# Redesigning a nanobody against a response regulator

The target is a response regulator transcription factor from Pseudomonadota, and the binder is a nanobody; residues are numbered sequentially along each chain.

Target sequence: MCDPSLSPCLIGIVDDERAVRRGLSNLLKSAGYRTECFASGEALLESGPREGIAILILDIKLGGLDGFEVQRRLADSGTCMPVIFVSSYGDEAVRKRAMDAGAFAFRSKPIDVDALLDDIETILEARRSAG
Starting nanobody: QVQLVESGGGLVQPGGSLRLSCAASGFDLRYYIVNWYRQVPGQGLEWVTSISYDGYTTYADSVKGRFTVSRDNPKSTVSLQMNSLKPEDTGVYYCMAGLGFPGADEHWGQGTQVTVSS

Modelled complex:
Amino acid sequence: MCDPSLSPCLIGIVDDERAVRRGLSNLLKSAGYRTECFASGEALLESGPREGIAILILDIKLGGLDGFEVQRRLADSGTCMPVIFVSSYGDEAVRKRAMDAGAFAFRSKPIDVDALLDDIETILEARRSAG
Amino acid sequence: QVQLVESGGGLVQPGGSLRLSCAASGFDLRYYIVNWYRQVPGQGLEWVTSISYDGYTTYADSVKGRFTVSRDNPKSTVSLQMNSLKPEDTGVYYCMAGLGFPGADEHWGQGTQVTVSS
């Protein structure tokens, strides 16, 4: 659980497109968050310190393991963090699958920056108001 | 402390309607995904529907077209309108507020009984 009084929240970004990773990372840093970027689902799963990531932004279409499989493996390992899926595929079937899989939110590329920031702030507010 | 309370259950004849409500105590539902589950007699817990914090809804195939989930953020409530009820809809209905990852930050209600019989 992220504690803003100690340090900025760490947001994980998994996307195989360098421009997207850099753009999201810069955006989130300018909004006051820390970021950790992963070029693949495998890189995320191998990283080890997933307990430090408060929120995961996860691309569905990845070169290796896709985002749905990454999320499933995180769940199987007992890792507890909200997932915001992002996808170049904006069709309703993909969105429905993401939401059925338990995603907090689904965002189509090009990402609406305000909507993404709202997703993040809503997660953080829910955690504050419940505690 | 932190609690969800369901209401609106009851006995109804096949083809009838009921409206269930889910209200939070000690926290604000508007930040959560709210889910409805049901426990059907002789079966396990079955997911029924979800509504995201910004209003996106999903439904199990068995209820699609008959049930409608909605949220009223000013009232901090979520409602489940159940139309064209069938005997197989009989069960205990639970609401659950979560953040979309199983096991994390889940708050469950105690359930409300829905009985559909002639």

Structures and outcomes alike are computed, not measured: each replacement's effect is inferred from how a structure prediction model scores the interface.

## 1. F27L

F27 sits in CDR1 of the nanobody, where its ring only grazes S129 and A130 near the target's C-terminal end. The replacement keeps the side chain hydrophobic but makes it smaller and removes the ring.

F27L, nanobody against the regulator: a predicted improvement on the starting design. L27 makes no lasting contact with the target, so the contacts don't explain the gain. L27 enters the template.

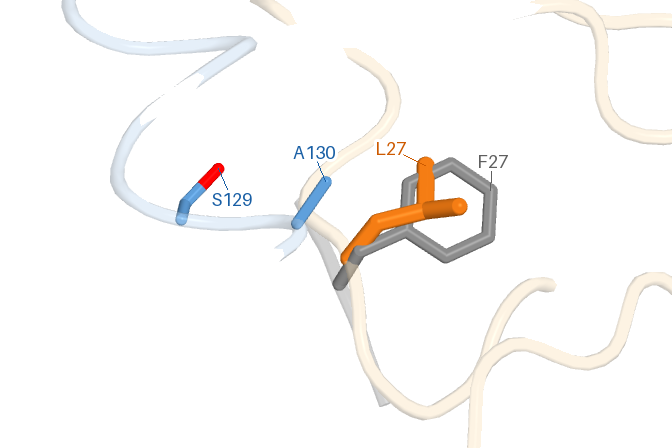
F27L in close-up, with the old side chain in gray, the new one in orange, and target residues S129 and A130 in blue. Each close-up shows one of several predicted models, with close polar atoms joined by dashes; only those that persist from model to model count as bonds in the text.

## 2. T58K

T58, in CDR2, lightly brushes K96, M99 and D100 of the target. Lysine is longer and positively charged.

If the nanobody is given T58K, it will likely bind the target much worse. K58 does find a partner: its side chain hydrogen-bonds to the backbone of D100 and rests against that residue. Elsewhere, though, Y53 loses its packing on D119, Y56 its packing on E92, and D54 its salt bridge with target R107. The new contact probably costs more than it brings. The template keeps T58.

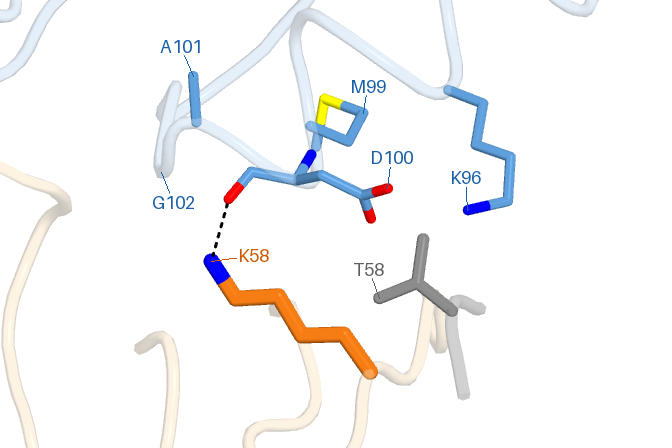
T58K in close-up, with target residues K96, M99, D100, A101 and G102.

## 3. F101D

F101, in CDR3, packs against C80, M81 and V83 of the target. Aspartate swaps a large aromatic ring for a small negative charge.

Benchmarked against the template, the F101D variant is predicted to rank higher for binding. D101 still lies against C80 and M81, reaches P82, and forms a salt bridge with target R127. Neighboring L99 gives up its contacts with P82 and R127. The likely reason for the gain is the new pairing of opposite charges. D101 joins the template.

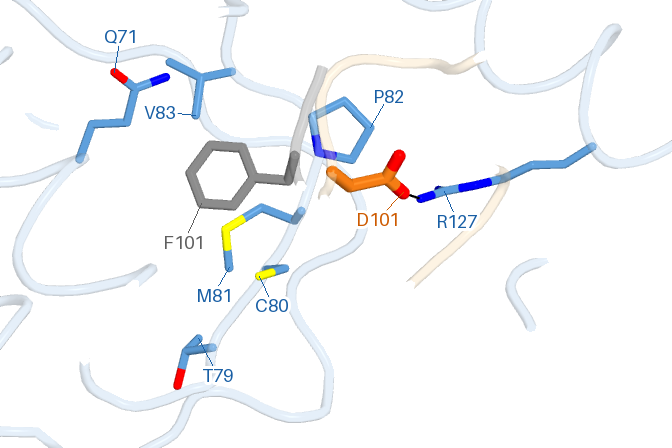
F101D in close-up, with target residues Q71, T79, C80, M81, P82, V83 and R127.

## 4. Y53R + L99V

Two binder residues change together. Y53, in CDR2, packs on F104, D119 and T122 and hydrogen-bonds to D119. L99, in CDR3, nestles against F104 and A126. Arginine brings a positive charge to the first position; valine merely shortens the second.

Y53R + L99V, nanobody against the regulator: a large predicted regression from the template. The model no longer places the binder with confidence, so there are no new contacts to interpret, and the pair can't be untangled. Both original residues stay.

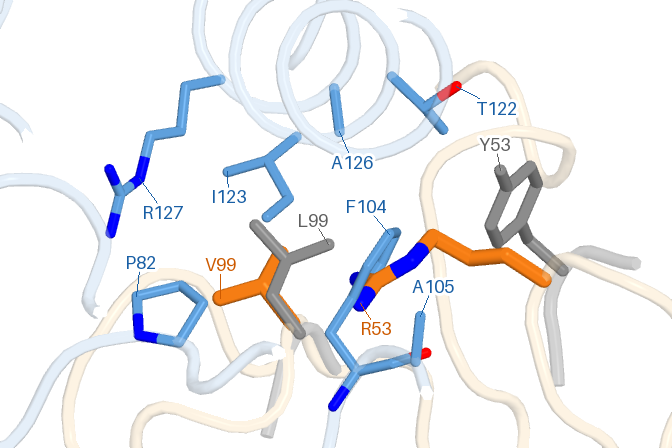
Y53R + L99V laid onto the earlier design's pose, with target residues P82, F104, A105, T122, I123, A126 and R127.

## 5. D101R

This variant returns to D101 in CDR3, which touches C80, M81 and P82 and pairs with target R127. Arginine reverses its charge.

If the nanobody is given D101R, it will likely bind the target worse. The backbone of R101 hydrogen-bonds to Q71 and to the backbone of G102, but the salt bridge is gone. A positive side chain can't pair with R127, which probably accounts for the loss. The template keeps D101.

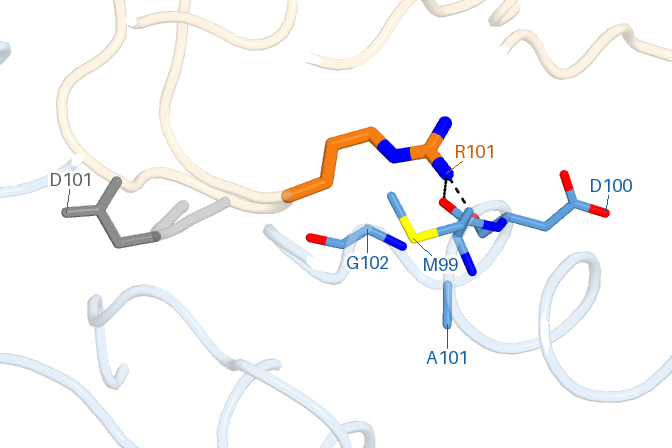
D101R in close-up, with the old binder laid onto the new pose and target residues M99, D100, A101 and G102.

## 6. D28N + Y32W

Both positions lie in CDR1. D28 has no lasting contact with the target. Y32 packs on A126, and its side chain hydrogen-bonds to that residue's backbone. Asparagine removes a charge; tryptophan enlarges the aromatic surface.

Benchmarked against the template, the D28N + Y32W variant is predicted to rank higher for binding. W32 loses the hydrogen bond but covers both A126 and A130, and V2 of the binder now rests on A130 too. N28 still touches nothing steadily. The broader aromatic surface may help, but the two replacements are not separated. Both are carried forward.

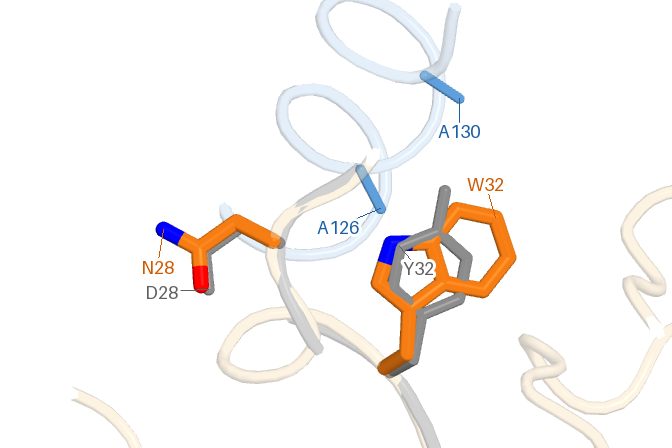
D28N + Y32W in close-up, with target residues A126 and A130.

## 7. Y53A

Y53, in CDR2, packs on F104, D119 and T122 and hydrogen-bonds to D119. Alanine cuts the side chain back to a single methyl group.

Y53A, nanobody against the regulator: essentially no predicted change from the template. A53 keeps only its contact with F104. The contacts alone would suggest a cost, and they don't explain why none appears. The template retains Y53.

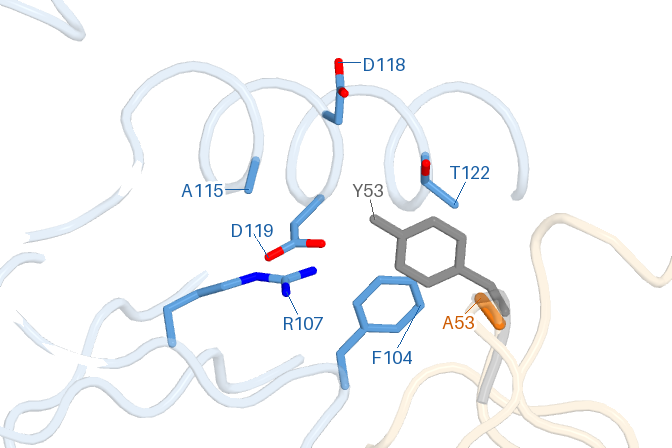
Y53A in close-up, with target residues F104, R107, A115, D118, D119 and T122.

## 8. Y59R

Y59 lies near the end of CDR2 and makes no steady contact with the target. Arginine introduces a long, positively charged side chain.

If the nanobody is given Y59R, it will likely bind the target about equally well. R59 does no more than skim D100, which fits a position at the margin of the interface. The template stays as it is.

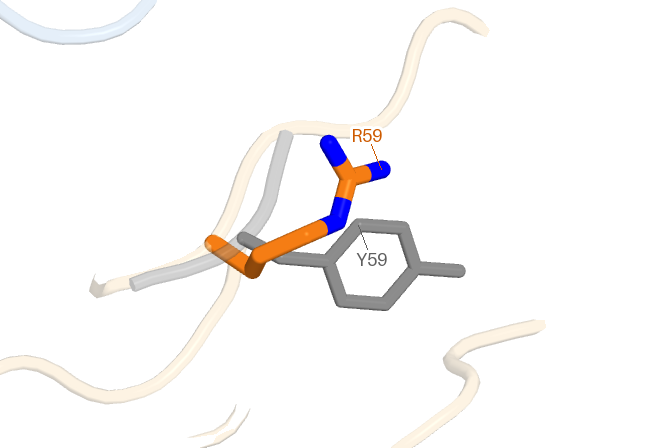
Y59R in close-up, with no target residue close enough to be drawn.

## 9. L99E

L99, in CDR3, packs on F104 and A126 of the target. Glutamate is of similar length but carries a negative charge.

Benchmarked against the template, the L99E variant is predicted to rank far lower for binding. The model finds no dependable placement for it, so its contacts can't be read. A plausible reason is that a charge is poorly suited to the hydrophobic surroundings L99 occupies. L99 stays.

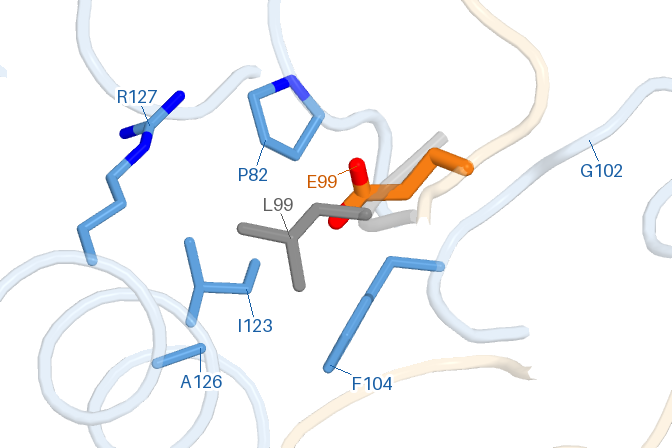
L99E laid onto the earlier design's pose, with target residues P82, G102, F104, I123, A126 and R127.

## 10. Y31F

Y31, in CDR1, lies against T122, E125 and A126 on a target helix. Phenylalanine keeps the ring and drops the hydroxyl.

Y31F, nanobody against the regulator: roughly no predicted change from the template. F31 packs on the same three residues, suggesting that the ring matters more here than the hydroxyl. Y31 remains.

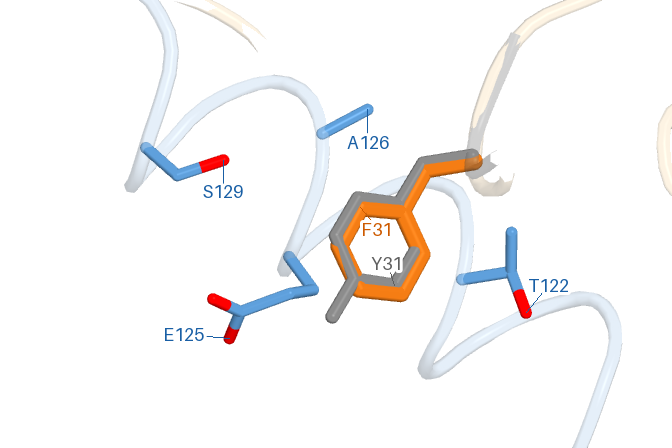
Y31F in close-up, with target residues T122, E125, A126 and S129.

## 11. D101G + D105S

Two CDR3 aspartates change at once. D101 touches C80, M81 and P82 and pairs with R127; D105 packs on R127 and pairs with it too. Neither glycine nor serine carries a charge.

If the nanobody is given D101G + D105S, it will likely bind the target much worse. Neither new residue holds a lasting contact. Losing both negative partners of R127 is the probable cause, though the share owed to each is unknown. Both aspartates stay.

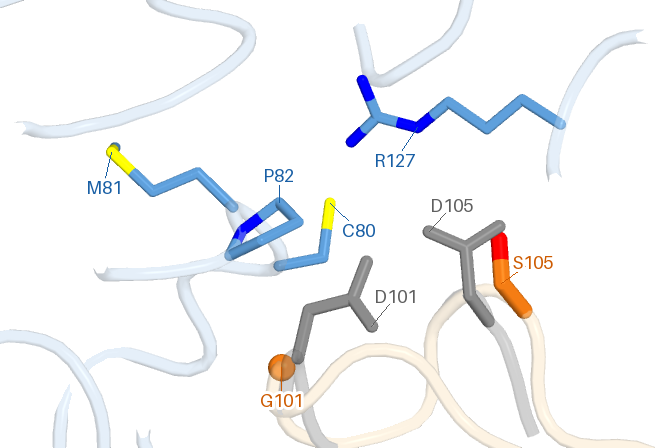
D101G + D105S in close-up, with target residues C80, M81, P82 and R127.

## 12. D101F

D101 again, with its contacts to C80, M81 and P82 and its salt bridge to R127. Phenylalanine restores the starting design's residue, now in the updated template.

Benchmarked against the template, the D101F variant is predicted to rank lower for binding. F101 packs on the same three residues but can't pair with R127. L99 gains P82 and loses A126, while D105 no longer packs on R127. The missing charge likely outweighs the larger ring. D101 stays.

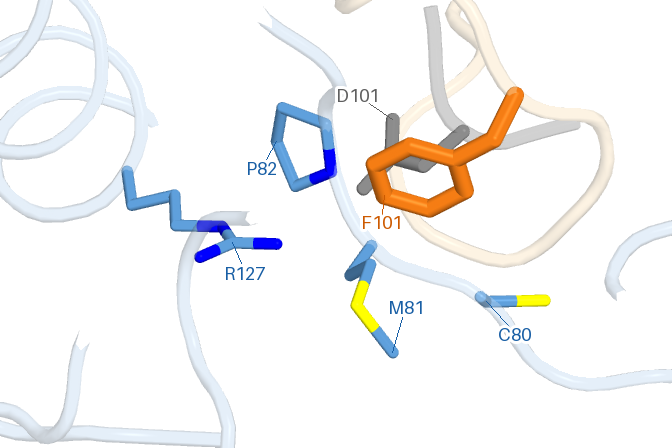
D101F in close-up, with target residues C80, M81, P82 and R127.

## 13. G26R

G26, at the start of CDR1, forms a backbone-to-backbone hydrogen bond with target G131. Arginine adds a long, charged side chain.

G26R, nanobody against the regulator: about level with the template, by prediction. The hydrogen bond disappears, V2 leaves A130, and R26 just reaches S129. These losses would suggest a penalty, and the contacts don't show what offsets them. G26 stays.

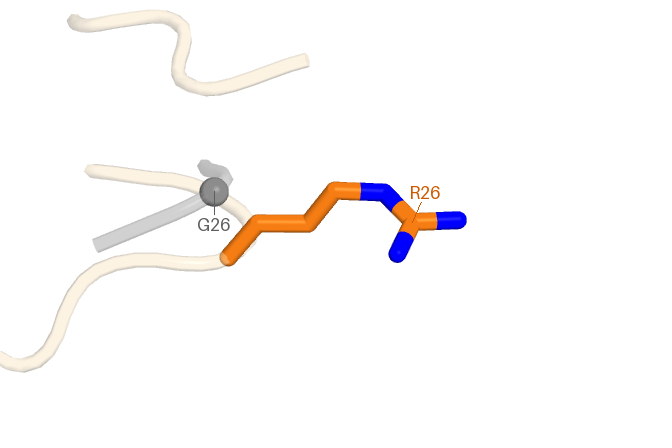
G26R in close-up, with no target residue close enough to be drawn.

## 14. Y56N

Y56, in CDR2, packs on E92, R95 and M99 of a target helix and hydrogen-bonds to E92. Asparagine is polar but much smaller.

If the nanobody is given Y56N, it will likely bind the target worse. N56 manages only a faint touch on R95, so the lost reach and ring surface probably explain the drop. Y56 stays.

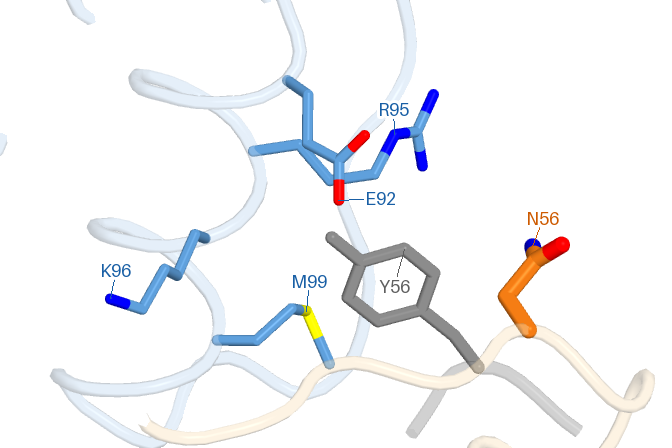
Y56N in close-up, with target residues E92, R95, K96 and M99.

## 15. W32G

W32, in CDR1, covers A126 and A130 of the target. Glycine removes the side chain entirely.

Benchmarked against the template, the W32G variant is predicted to rank far lower for binding. No reliable pose emerges, so there are no contacts to compare. Losing the whole aromatic surface is the likely reason. W32 stays.

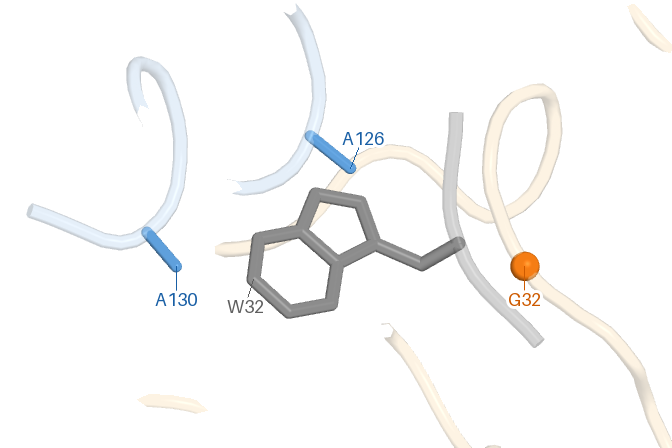
W32G in close-up, with target residues A126 and A130.

## The final design

The best design carries F27L, D28N, Y32W and F101D, and is predicted to bind far better than the starting nanobody.

Final nanobody: QVQLVESGGGLVQPGGSLRLSCAASGLNLRYWIVNWYRQVPGQGLEWVTSISYDGYTTYADSVKGRFTVSRDNPKSTVSLQMNSLKPEDTGVYYCMAGLGDPGADEHWGQGTQVTVSS

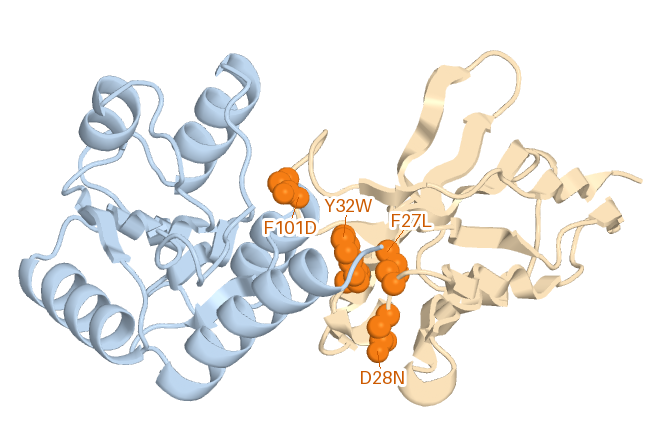
The whole final complex, with the target in pale blue, the binder in pale orange, and side chains that differ from the start as orange spheres.

## What this target wants from a binder

The predictions favor an acid at position 101, facing R127: arginine and phenylalanine both do worse there, and glycine fails alongside D105S. D105 pairs with the same arginine but is never tested alone. Position 99 calls for a hydrophobic side chain against F104 and A126, and a charge there is best avoided; valine remains unresolved, having been tried only with Y53R.

Position 32 favors a large aromatic over A126 and A130, though tryptophan's edge over tyrosine is blurred by D28N. Position 56 favors tyrosine over asparagine beside E92, R95 and M99, and position 31 accepts either tyrosine or phenylalanine. Position 53 tolerates alanine despite its many contacts, while arginine there is unresolved. Leucine is preferred at 27, for reasons the contacts don't reveal. Lysine at 58 is worth avoiding, whereas 26 and 59 look permissive to arginine.